Researcher: The target is a RelE/ParE-family toxin from Wolbachia, possibly one domain of a longer protein, and the binder is an antibody Fv. Every structure and binding effect we discuss is computed, not measured. Residues are numbered sequentially along each chain.
Target sequence: MKKSGEKSYLVRCDRRVLKKHIPALPARIRPIIVDFIDNDLAIDPLSAGKKLHGEFEGYRRAGINTYRIIYSVDTAERTVDVVSAKHRQGVYKQSLKKTKKR
Starting design, heavy and light chains: VH: EVQLVESGGGVVQPGGSLRLSCAASGFTFDDLSDHWVRQAPGKGLEWVSVILVVLGLTYYADSVKGRFSISRDDSKNSLYLQMNSLRTEDTALYYCAKSEIYFDFVTLKDARDMEVWGQGTTVTVSS VL: QSVLTQPPSASGTPGQRVTISCSGSSSDIRRYYINWYQQLPGTAPKLLIYSNNKRPSGVPDRFSGSKSGTSASLAISGLQSEDEADYYCAATKSVKGPVFGGGTKLTVL

Structure prediction before any mutation:
């Protein structure tokens, strides 16, 4: 996985991810998740995770240990919107709100 | 009314230590991120450190990493910067600033970065 | 770390339109939100423009921001003597602190 690439995407986190999802994770996991969001997703969000289908169409999923990060990518605007960061068993039991796509 | 007031600046020799404080009034430090920013005499703004209390994370500019430590005490509604091993290049006016770094999924708007600033406290490092 | 370059000075006469540029590598400018801060002599910085082109409440609409390619710009229309100040651009990051430009001293002639 390429880690030294130039950051080319603006990564944004939903308020709930920053104030609820990440704080609910074990303390040792939080910096790992934040580093992935700030680096891997900013460099190459299309390679960092896989497309989701069905009711999560338009979103992608990346895995770190037993945790999952759900995000969308707007390649035209060069933005990444992170909408969930939870344990894998709970991450798909949420309703995702619409995102602005261009 | 929202205010930030810095204190604890002073004159110190190289290698010395100082602890800066930033007291908040009109709001509580329950927001996501709080920053220290400095400005050397006649120079521009330089970001120093951030604390993301809800996340339990801190970050530092490379120029101060390992020497400075940011912390927050919610019982005193105060932000701190412990500065150790001070160098002459750390001489500056030190500001605290409040920031929110998130994207509101409902309104599709970002929070405002560094909207509230204190007036600063002066640190002079000289022999 | 990335460097944001601003002209060290700018000037205009009252009533004119002045622009202050902020340039960096294409990835720094294109891919980050750009904020602008005004610093009046002897005072703390004040947020003037956020998210490239948005104004906080209380900032007059004669201040505007824009971003294109490798450059961001602050425009001040209807220049007034009280606009004489230092102006800083900043590239905003998601979880860490911003990178500030070197600042531009604006003189109103």
């Amino acid at each position: 996985m390429k880690k030294s690439g130039e950051k080319s995407y603006l990564v944004r986190c939903d308020r709930r991810v920053l104030k609820k999802h990440i704080p609910a994770l074990p303390a040792r996991i939080r910096p790992i998740i934040v580093d992935f969001i700030d680096n891997d997703l900013a460099i190459d969000p299309l390679s960092a995770g896989k497309k989701l289908h069905g009711e999560f169409e338009g979103y992608r999923r990346a895995g770190i240990n037993t945790y999952r990060i759900i995000y969308s990518v707007d390649t035209a605007e060069r933005t990444v919107d992170v909408v969930s960061a939870k344990h894998r068993q709970g991450v798909y039991k949420q309703s995702l709100k619409k995102t602005k796509k261009r | 009314e929202v205010q930030l007031v810095e204190s604890g600046g002073g004159v110190v020799q190289p290698g010395g230590s100082l602890r800066l404080s930033c007291a908040a009034s009109g709001f509580t430090f329950d927001d996501l991120s709080d920053h220290w920013v400095r400005q050397a005499p006649g120079k521009g703004l330089e970001w120093v450190s951030v604390i993301l209390v809800v996340l339990g994370l801190t970050y530092y500019a490379d120029s101060v990493k390992g020497r400075f430590s940011i912390s927050r005490d919610d019982s005193k509604n105060s932000l701190y910067l412990q500065m150790n091993s001070l160098r002459t290049e750390d001489t500056a006016l030190y500001y605290c600033a409040k920031s929110e770094i998130y994207f509101d999924f409902v309104t599709l708007k970002d929070a405002r970065d560094m909207e509230v600033w204190g007036q600063g406290t002066t640190v002079t490092v000289s022999s | 770390q990335s460097v944001l370059t601003q002209p060290p000075s700018a000037s205009g006469t009252p009533g004119q339109r002045v622009t202050i540029s902020c340039s960096g590598s294409s990835s720094d400018i294109r891919r980050y939100y750009i904020n602008w801060y005004q610093q009046l002599p002897g005072t703390a910085p004040k947020l003037l423009i956020y998210s490239n082109n948005k104004r906080p409440s209380g900032v007059p609409d004669r201040f505007s921001g824009s971003k294109s390619g490798t450059s961001a710009s602050l425009a001040i229309s209807g220049l007034q003597s009280e606009d004489e100040a230092d102006y800083y651009c900043a590239a905003t990051k998601s979880v860490k602190g911003p990178v500030f430009g070197g600042g531009t001293k604006l003189t109103v002639l």
How does the starting design sit?

Modeller: In the predicted complex, both chains touch the toxin. From CDR-H2, heavy-chain Val54 rests on target Lys19, Leu55 on Leu18, Ile22 and Pro23, and Leu57 on Pro31 and Val34. From CDR-H3, Tyr102 lies against Arg15, Phe103 against Arg12, and Phe105 against Asp14, Val83, Lys97 and Thr99. On the light chain, Arg31 covers Ser8, Tyr33 meets Leu10, Ser94 hydrogen-bonds to Asp38, and Val95 packs against Val34 and Asp38. This is the first working design.

Researcher: Take the mutant with heavy-chain L57A, Y102N and D104H plus light-chain Y32N. Does it weaken or strengthen the association with the target?

Modeller: It weakens it, by a large predicted margin, so the working design stays. The model is too unsure of this mutant's pose for new contacts to be read. Before the change, Leu57 covers Pro31 and Val34 and Tyr102 covers Arg15, while Asp104 has no lasting contact and light-chain Tyr32 only grazes Leu10. One likely factor is that alanine is too small to fill leucine's place at 57.

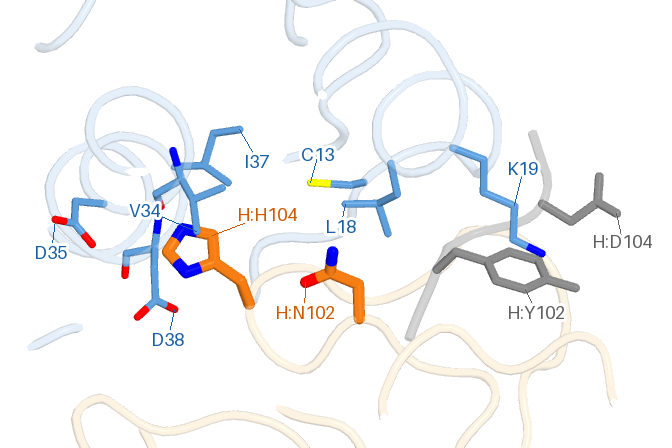
Heavy-chain Y102N and D104H near target Cys13, Leu18, Lys19 and Val34, with the variant laid onto the earlier pose; old side chains are gray, new ones orange and target residues blue. Only one of the repeated predictions is pictured each time, with dashes for its possible hydrogen bonds; only those that persist from model to model count as bonds in the text.

Researcher: Should I expect heavy-chain V54K, F103Y and F105Y with light-chain V95G to leave binding intact, or change it?

Modeller: Change it, much for the worse, according to the prediction. The working design is kept, and again the pose is too uncertain to interpret. Val54 starts on Lys19, Phe103 on Arg12, Phe105 in its patch around Asp14 and Thr99, and light-chain Val95 on Val34 and Asp38. The V54K substitution probably hurts by pointing one lysine at another, though the four changes can't be separated.

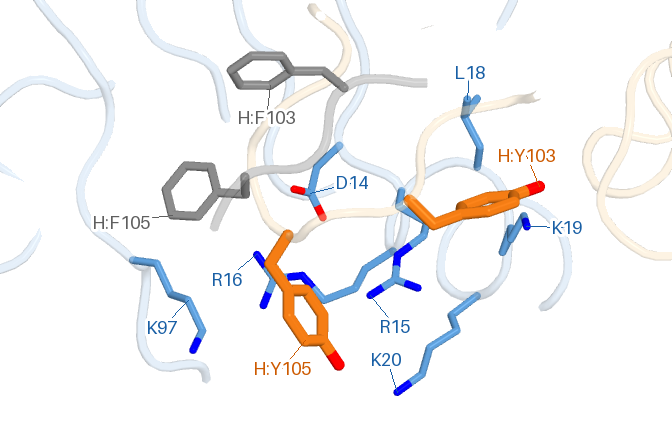
Heavy-chain F103Y and F105Y near target Asp14, Arg15, Leu18 and Lys97, with the variant laid onto the earlier pose.

Researcher: Would you expect heavy-chain Y59L and F103R to loosen this binder's hold on the target?

Modeller: Yes, it loosens greatly in the prediction, and nothing carries forward. Tyr59, in CDR-H2, only brushes Val34, whereas Phe103 lies directly on Arg12. F103R gives up an aromatic ring and brings a positive charge towards a positive target residue, which is a plausible reason for the loss. No reliable pose emerges to confirm it.

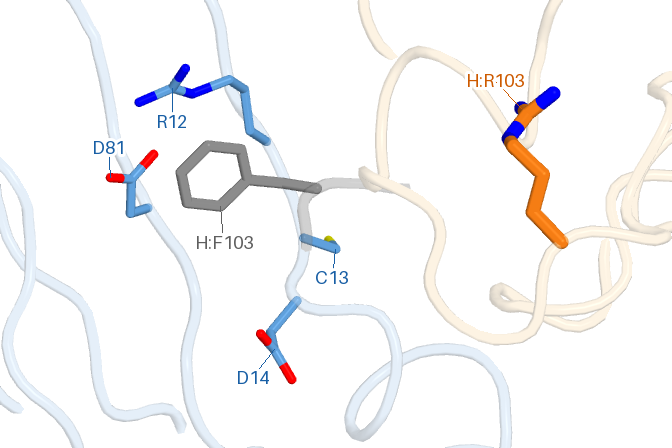
Heavy-chain F103R near target Arg12, Cys13, Asp14 and Asp81, with the variant laid onto the earlier pose.

Researcher: Answer with up, down, or flat: how do heavy-chain L57I and Y102K together affect binding?

Modeller: Down, by a clear predicted step, so the working design is unchanged. Here the pose can be read, and it shifts. Ile57 keeps Pro31 and Val34 and adds Arg30, but Lys102 loses Arg15, probably because like charges repel. Heavy-chain Asp30 gains a salt bridge with Lys19, and the backbones of Asp104 and Val106 bond to those of Arg15 and Cys13. Against that, Leu55 leaves Pro23 and Phe103 leaves Arg12.

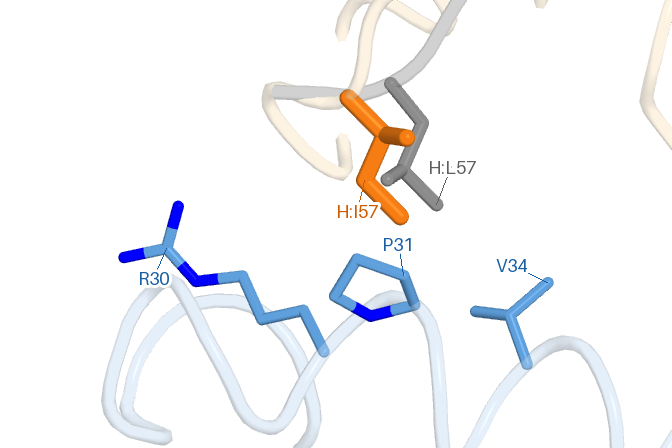
Heavy-chain L57I near target Arg30, Pro31 and Val34.

Researcher: Characterise the effect of heavy-chain L55N, F105W and L108F with light-chain R31G.

Modeller: Unfavourable: predicted binding suffers badly, and the working design stands. Leu55 begins on the greasy trio of Leu18, Ile22 and Pro23, where a polar asparagine is likely a poor match. Phe105 begins on its patch around Asp14, Leu108 barely meets Lys100, and light-chain Arg31 covers Ser8. The mutant's own contacts can't be trusted, so blame can't be divided.

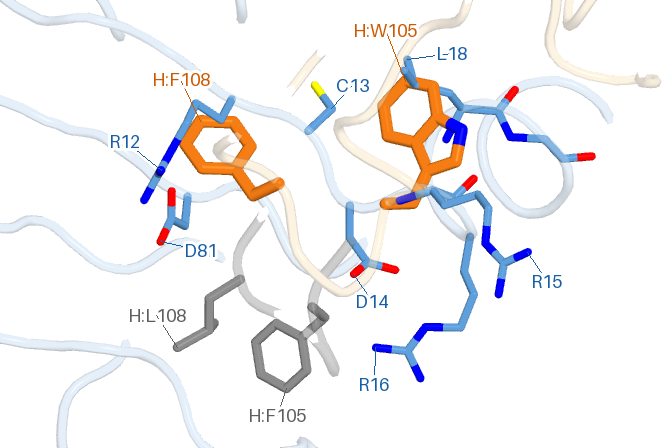
Heavy-chain F105W and L108F near target Arg12, Asp14, Leu18 and Asp81, with the variant laid onto the earlier pose.

Researcher: Now heavy-chain L55Q and D104N with light-chain S94K and V95H. Does this mutant weaken or strengthen the association?

Modeller: The prediction says it weakens it severely, and the working design remains. Glutamine at 55 again sets a polar group against Leu18, Ile22 and Pro23, which probably costs packing. The light-chain substitutions disturb two more contacts: Ser94's hydrogen bond to Asp38 and Val95's packing on Val34 and Asp38. Asp104 has no steady contact to lose. The new pose is too doubtful to say more.

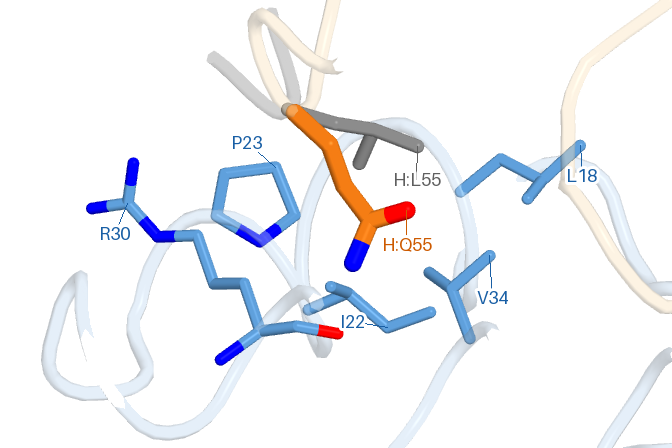
Heavy-chain L55Q near target Leu18, Ile22, Pro23, Arg30 and Val34, with the variant laid onto the earlier pose.

Researcher: Should I expect light-chain R31V and S94N to leave binding intact, or change it?

Modeller: Change it, for the better, in the prediction, and both substitutions join the working design. Arg31, in CDR-L1, touches only Ser8; Val31 packs against Lys7, Ser8 and Tyr9. Removing a positive charge beside Lys7 may help. In CDR-L3, Ser94 bonds to Asp38, while the Asn94 side chain bonds to the backbone of Val11. Light-chain Tyr32 also gains a hydrogen bond to Lys7. The two substitutions arrive together, so neither can claim the gain.

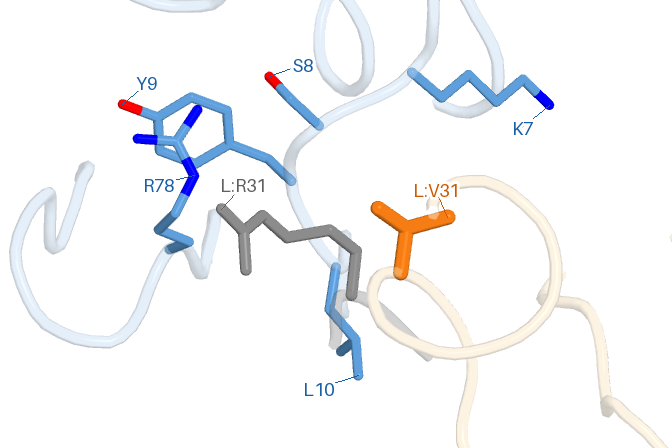
Light-chain R31V near target Lys7, Ser8, Tyr9, Leu10 and Arg78.

Researcher: Would you expect heavy-chain Y102L and F103S plus light-chain R30G to loosen the hold?

Modeller: Yes, by a lot in the model, so the working design is kept. Leu102 no longer reaches Arg15. Ser103 loses the packing on Arg12 and keeps only a backbone hydrogen bond to Arg15. Gly30 loses both the packing on Ser8 and the bond to its backbone. The likely common thread is side chains too small to cover what the old ones covered. The pose shifts, and new backbone bonds from Asp104 and Val106 don't make up for it.

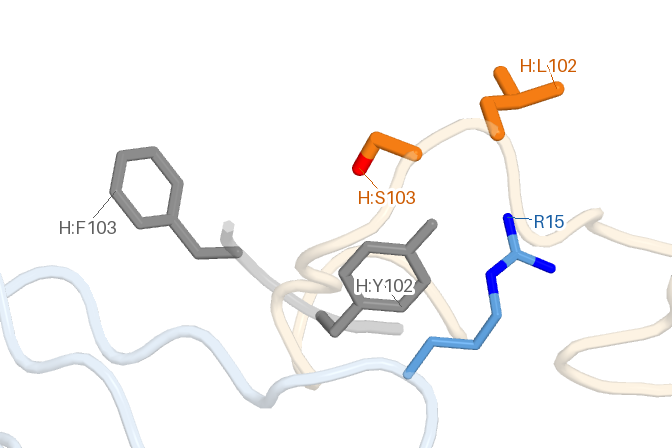
Heavy-chain Y102L and F103S near target Arg15, with the old binder laid onto the new pose.

Researcher: Up, down, or flat: heavy-chain L57V and F105N with light-chain S26N and S27Y?

Modeller: Down, and steeply, by prediction; the working design holds. Phe105 now packs on Asp14, Asp81, Val82 and Val83, and its backbone bonds to Asp14. Asparagine is smaller and polar, so it probably can't replace that ring. Leu57 sits on Pro31 and Val34 as before, and the two light-chain serines only skim Glu6 and Lys7. No dependable pose shows what replaces these contacts.

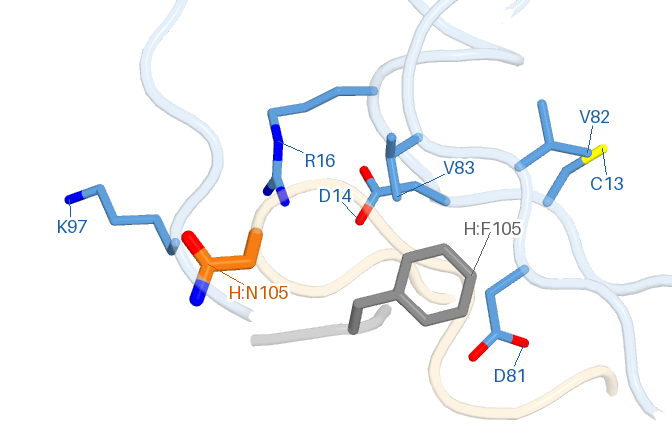
Heavy-chain F105N near target Asp14, Asp81, Val82 and Val83, with the variant laid onto the earlier pose.

Researcher: Characterise the effect of heavy-chain F105L with light-chain R30L, Y32P and Y33F.

Modeller: Unfavourable: predicted binding drops plainly, and the working design stays. Leu105 keeps Asp14 but loses Asp81, Val82 and Val83, as expected when a broad ring gives way to a smaller side chain. On the light chain, Leu30 trades Ser8 for Glu6, Pro32 swaps the Lys7 hydrogen bond for packing on Tyr9 and Leu10, and Phe33 keeps Leu10 but leaves Arg12. Phe103 picks up Cys13, which isn't enough to compensate.

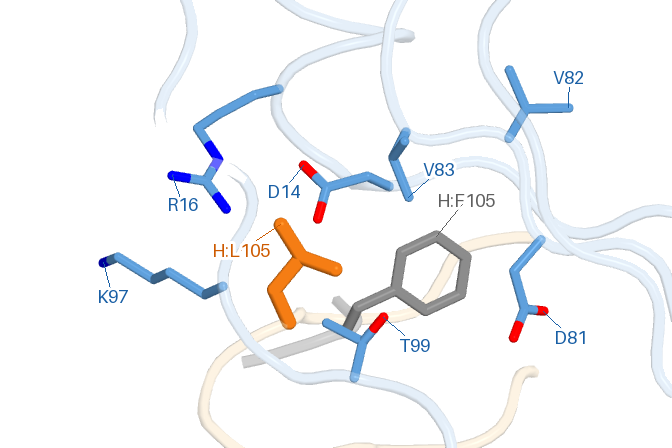
Heavy-chain F105L near target Asp14, Asp81, Val82, Val83 and Thr99.

Researcher: Does the mutant with heavy-chain F103D and light-chain N94S weaken or strengthen the association?

Modeller: It weakens it heavily, the model predicts, so neither is carried forward. Asp103 merely grazes Arg15, while Phe103 packs on Arg12. An acid among arginines might sound attractive, so the loss of the ring probably matters more. Ser94, the original residue, gives up Asn94's bond to the Val11 backbone. The pose shifts: Asp30 gains a salt bridge with Lys19, but Tyr102 leaves Arg15 and light-chain Val31 leaves Tyr9.

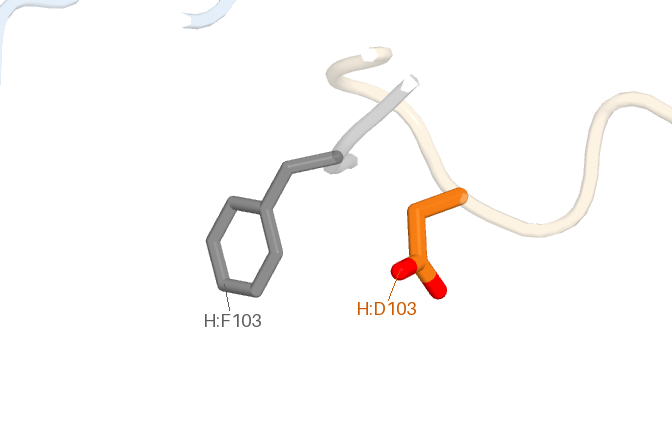
Heavy-chain F103D, with the old binder laid onto the new pose; no target residue is close enough to be drawn.

Researcher: Should I expect heavy-chain L55F and Y102W with light-chain Y33Q to leave binding intact, or change it?

Modeller: Change it, much for the worse, on the prediction; the working design is untouched. Yet many contacts survive. Phe55 holds Leu18 and Ile22 and exchanges Pro23 for Val34. Trp102 moves from Arg15 to Cys13 and Leu18. Gln33 keeps Leu10 but not Arg12, and Val54 comes off Lys19. The larger rings may crowd the surface, but these contacts don't really account for so large a drop.

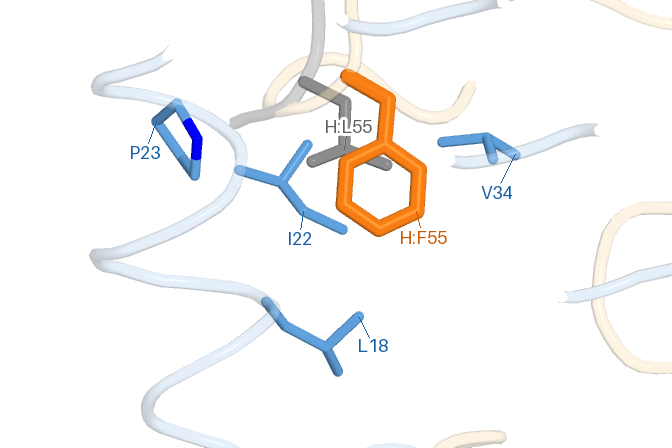
Heavy-chain L55F near target Leu18, Ile22, Pro23 and Val34.

Researcher: Would you expect heavy-chain V54D, Y102L and T107P to loosen the hold?

Modeller: No, it tightens in the prediction, and all three enter the working design. Asp54 stays on Lys19 and adds a salt bridge, the opposite of what a lysine there would offer, and this attraction is the likeliest help. Leu102 gives up Arg15, and residue 107 has no steady contact before or after. As the pose shifts, Asp30 forms a salt bridge with Arg15 and Phe105 reaches Thr99, while Leu55 leaves Leu18. The share due to each substitution is unknown.

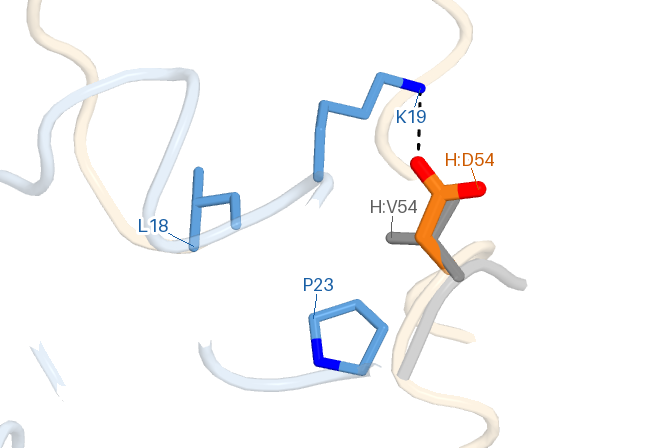
Heavy-chain V54D near target Leu18, Lys19 and Pro23.

Researcher: Up, down, or flat: heavy-chain D54P, I101L and F103S on that new working design?

Modeller: Down, a plain predicted loss, so Asp54, Ile101 and Phe103 remain. Pro54 packs on Leu18 and Lys19 but has no charge to pair with the lysine, a probable cost. Leu101 newly touches Arg15 and Lys19, Ser103 makes a backbone bond to Arg15, and Val106 and Leu108 gain packing too. Light-chain Asn94 loses its bond to Asp38. Extra contacts alone evidently don't secure a better prediction.

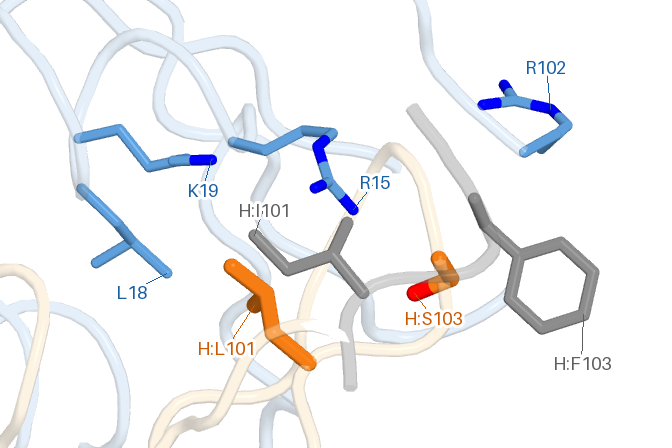
Heavy-chain I101L and F103S near target Arg15, Leu18, Lys19 and Arg102.

Researcher: Characterise the effect of heavy-chain T28S, D34E, L55I and I101M.

Modeller: Favourable: binding is predicted to improve, and all four join the working design. Only residue 55 has steady target contact. Leu55 packs on Ile22 and Pro23; Ile55 also covers Leu18, Arg30 and Val34, and its backbone bonds to Arg30. Both side chains are greasy and equal in size, so better fit is a likelier reason than new chemistry. Asp30 also gains a backbone bond to Arg15, and Asp54 touches Pro23. The other three substitutions may still contribute indirectly.

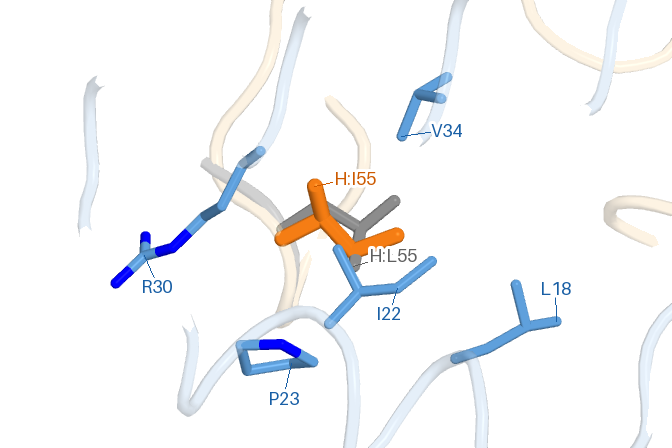
Heavy-chain L55I near target Leu18, Ile22, Pro23, Arg30 and Val34.

Researcher: Does the mutant with heavy-chain L57V, Y59W and F103I plus light-chain Y33N weaken or strengthen the association?

Modeller: It weakens it by a wide predicted margin, and the working design stays. Phe103 now packs on Cys13, Leu18 and Ile37; Ile103 barely meets Arg15, probably because it lacks the ring's reach. Val57 trades Val34 for Arg30, Trp59 gains Val34, and Asn33 loses Leu10. The pose shifts, and heavy-chain Leu32 comes away from Arg15 and Lys19.

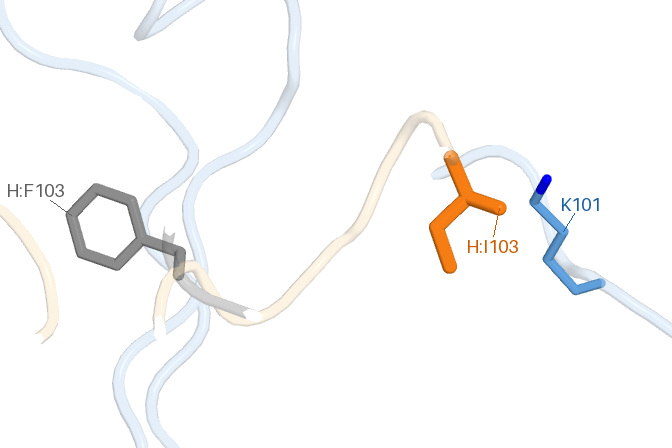
Heavy-chain F103I near target Lys101, with the old binder laid onto the new pose.

Researcher: Should I expect heavy-chain D31S and F103D to leave binding intact, or change it?

Modeller: Change it, for the worse, by a clear predicted step; neither is kept. Asp103 again only brushes Arg15 where Phe103 covers Cys13, Leu18 and Ile37, so a small charged group looks like a poor substitute for the ring. Ser31 loses the backbone bond to Lys19 that Asp31 makes. In the shifted pose, Asp30 also drops its backbone bond to Arg15, although Met101 gains Leu18.

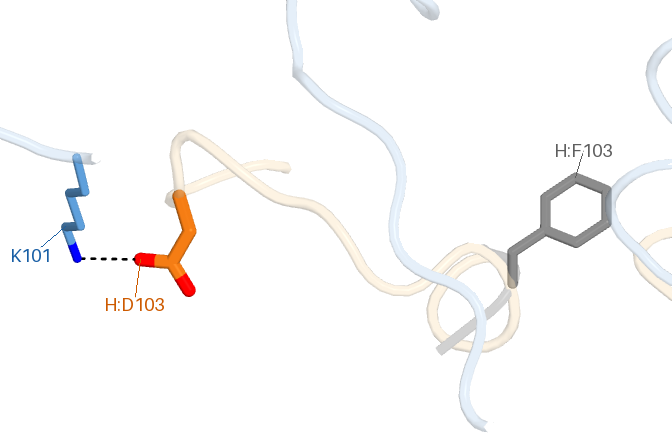
Heavy-chain F103D near target Lys101, with the old binder laid onto the new pose.

Researcher: Would you expect heavy-chain L57R, F103L, D104S and F105I to loosen the hold?

Modeller: Yes, drastically, in the model, and the working design is retained. The binder settles in a different pose, and none of the four new residues has steady target contact. That gives up Leu57 on Pro31 and Val34, Phe103 on its greasy patch, and Phe105 on Cys13, Asp14 and Thr99. Losing both rings at once is a likely contributor, as is a positive Arg57 near Arg30.

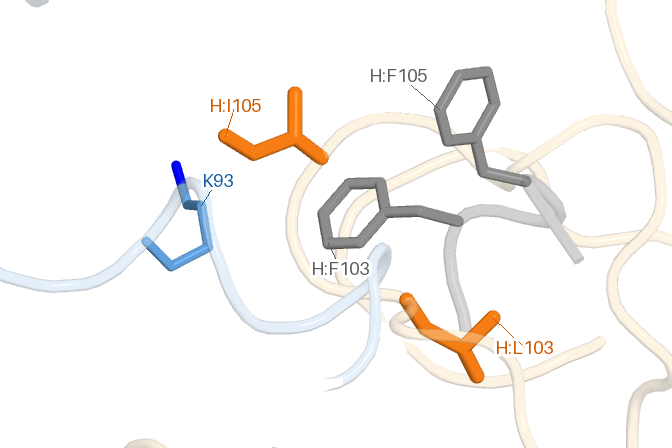
Heavy-chain F103L and F105I near target Lys93, with the old binder laid onto the new pose.

Researcher: Which design comes out best overall?

Modeller: The one completed by T28S, D34E, L55I and I101M. It also carries heavy-chain V54D, Y102L and T107P and light-chain R31V and S94N, and it is predicted to bind far more strongly than the start.
Final design, heavy and light chains: VH: EVQLVESGGGVVQPGGSLRLSCAASGFSFDDLSEHWVRQAPGKGLEWVSVILVDIGLTYYADSVKGRFSISRDDSKNSLYLQMNSLRTEDTALYYCAKSEMLFDFVPLKDARDMEVWGQGTTVTVSS VL: QSVLTQPPSASGTPGQRVTISCSGSSSDIRVYYINWYQQLPGTAPKLLIYSNNKRPSGVPDRFSGSKSGTSASLAISGLQSEDEADYYCAATKNVKGPVFGGGTKLTVL

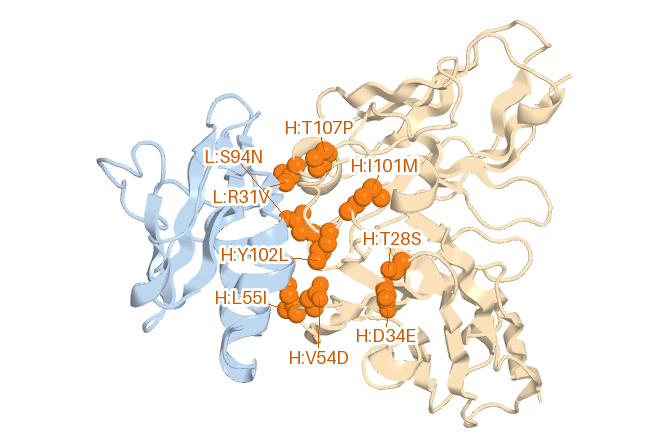
The whole final complex, with the target pale blue, the binder pale orange and the side chains that differ from the start shown as orange spheres.

Researcher: So what does this target want from a binder?

Modeller: The predictions favor acids facing its basic patch and greasy side chains over its greasy surface. In the final model, heavy-chain Asp30 pairs with Arg15 and Lys19, Asp54 with Lys19, and Glu100 with Arg15. Keep those acids, and avoid lysine or arginine at 54, 57, 102 and 103: each appears only in mutants that lose, though always alongside other substitutions.

At heavy-chain 55, choose a compact greasy residue. Isoleucine is in the best design, while asparagine, glutamine and phenylalanine all sit in losing mutants. Keep Leu57 on Pro31 and Val34, since alanine, valine, isoleucine and arginine all come with losses. Keep phenylalanine at 103, against Cys13, Leu18 and Ile37, and at 105, against Cys13, Asp14 and Thr99; no replacement tried at either accompanies a gain. Position 102 is more tolerant: leucine appears in both a losing and a winning mutant, so Tyr102 isn't essential.

On the light chain, the predictions favor Val31 by Ser8, Tyr32 bonding to Lys7, Tyr33 on Leu10, Asn94 bonding to Asp38 and the Val11 backbone, and Val95 on Val34 and Asp38. Avoid trimming these to glycine or serine. Since substitutions are always tested in groups, treat each lesson as a strong hint and test it singly.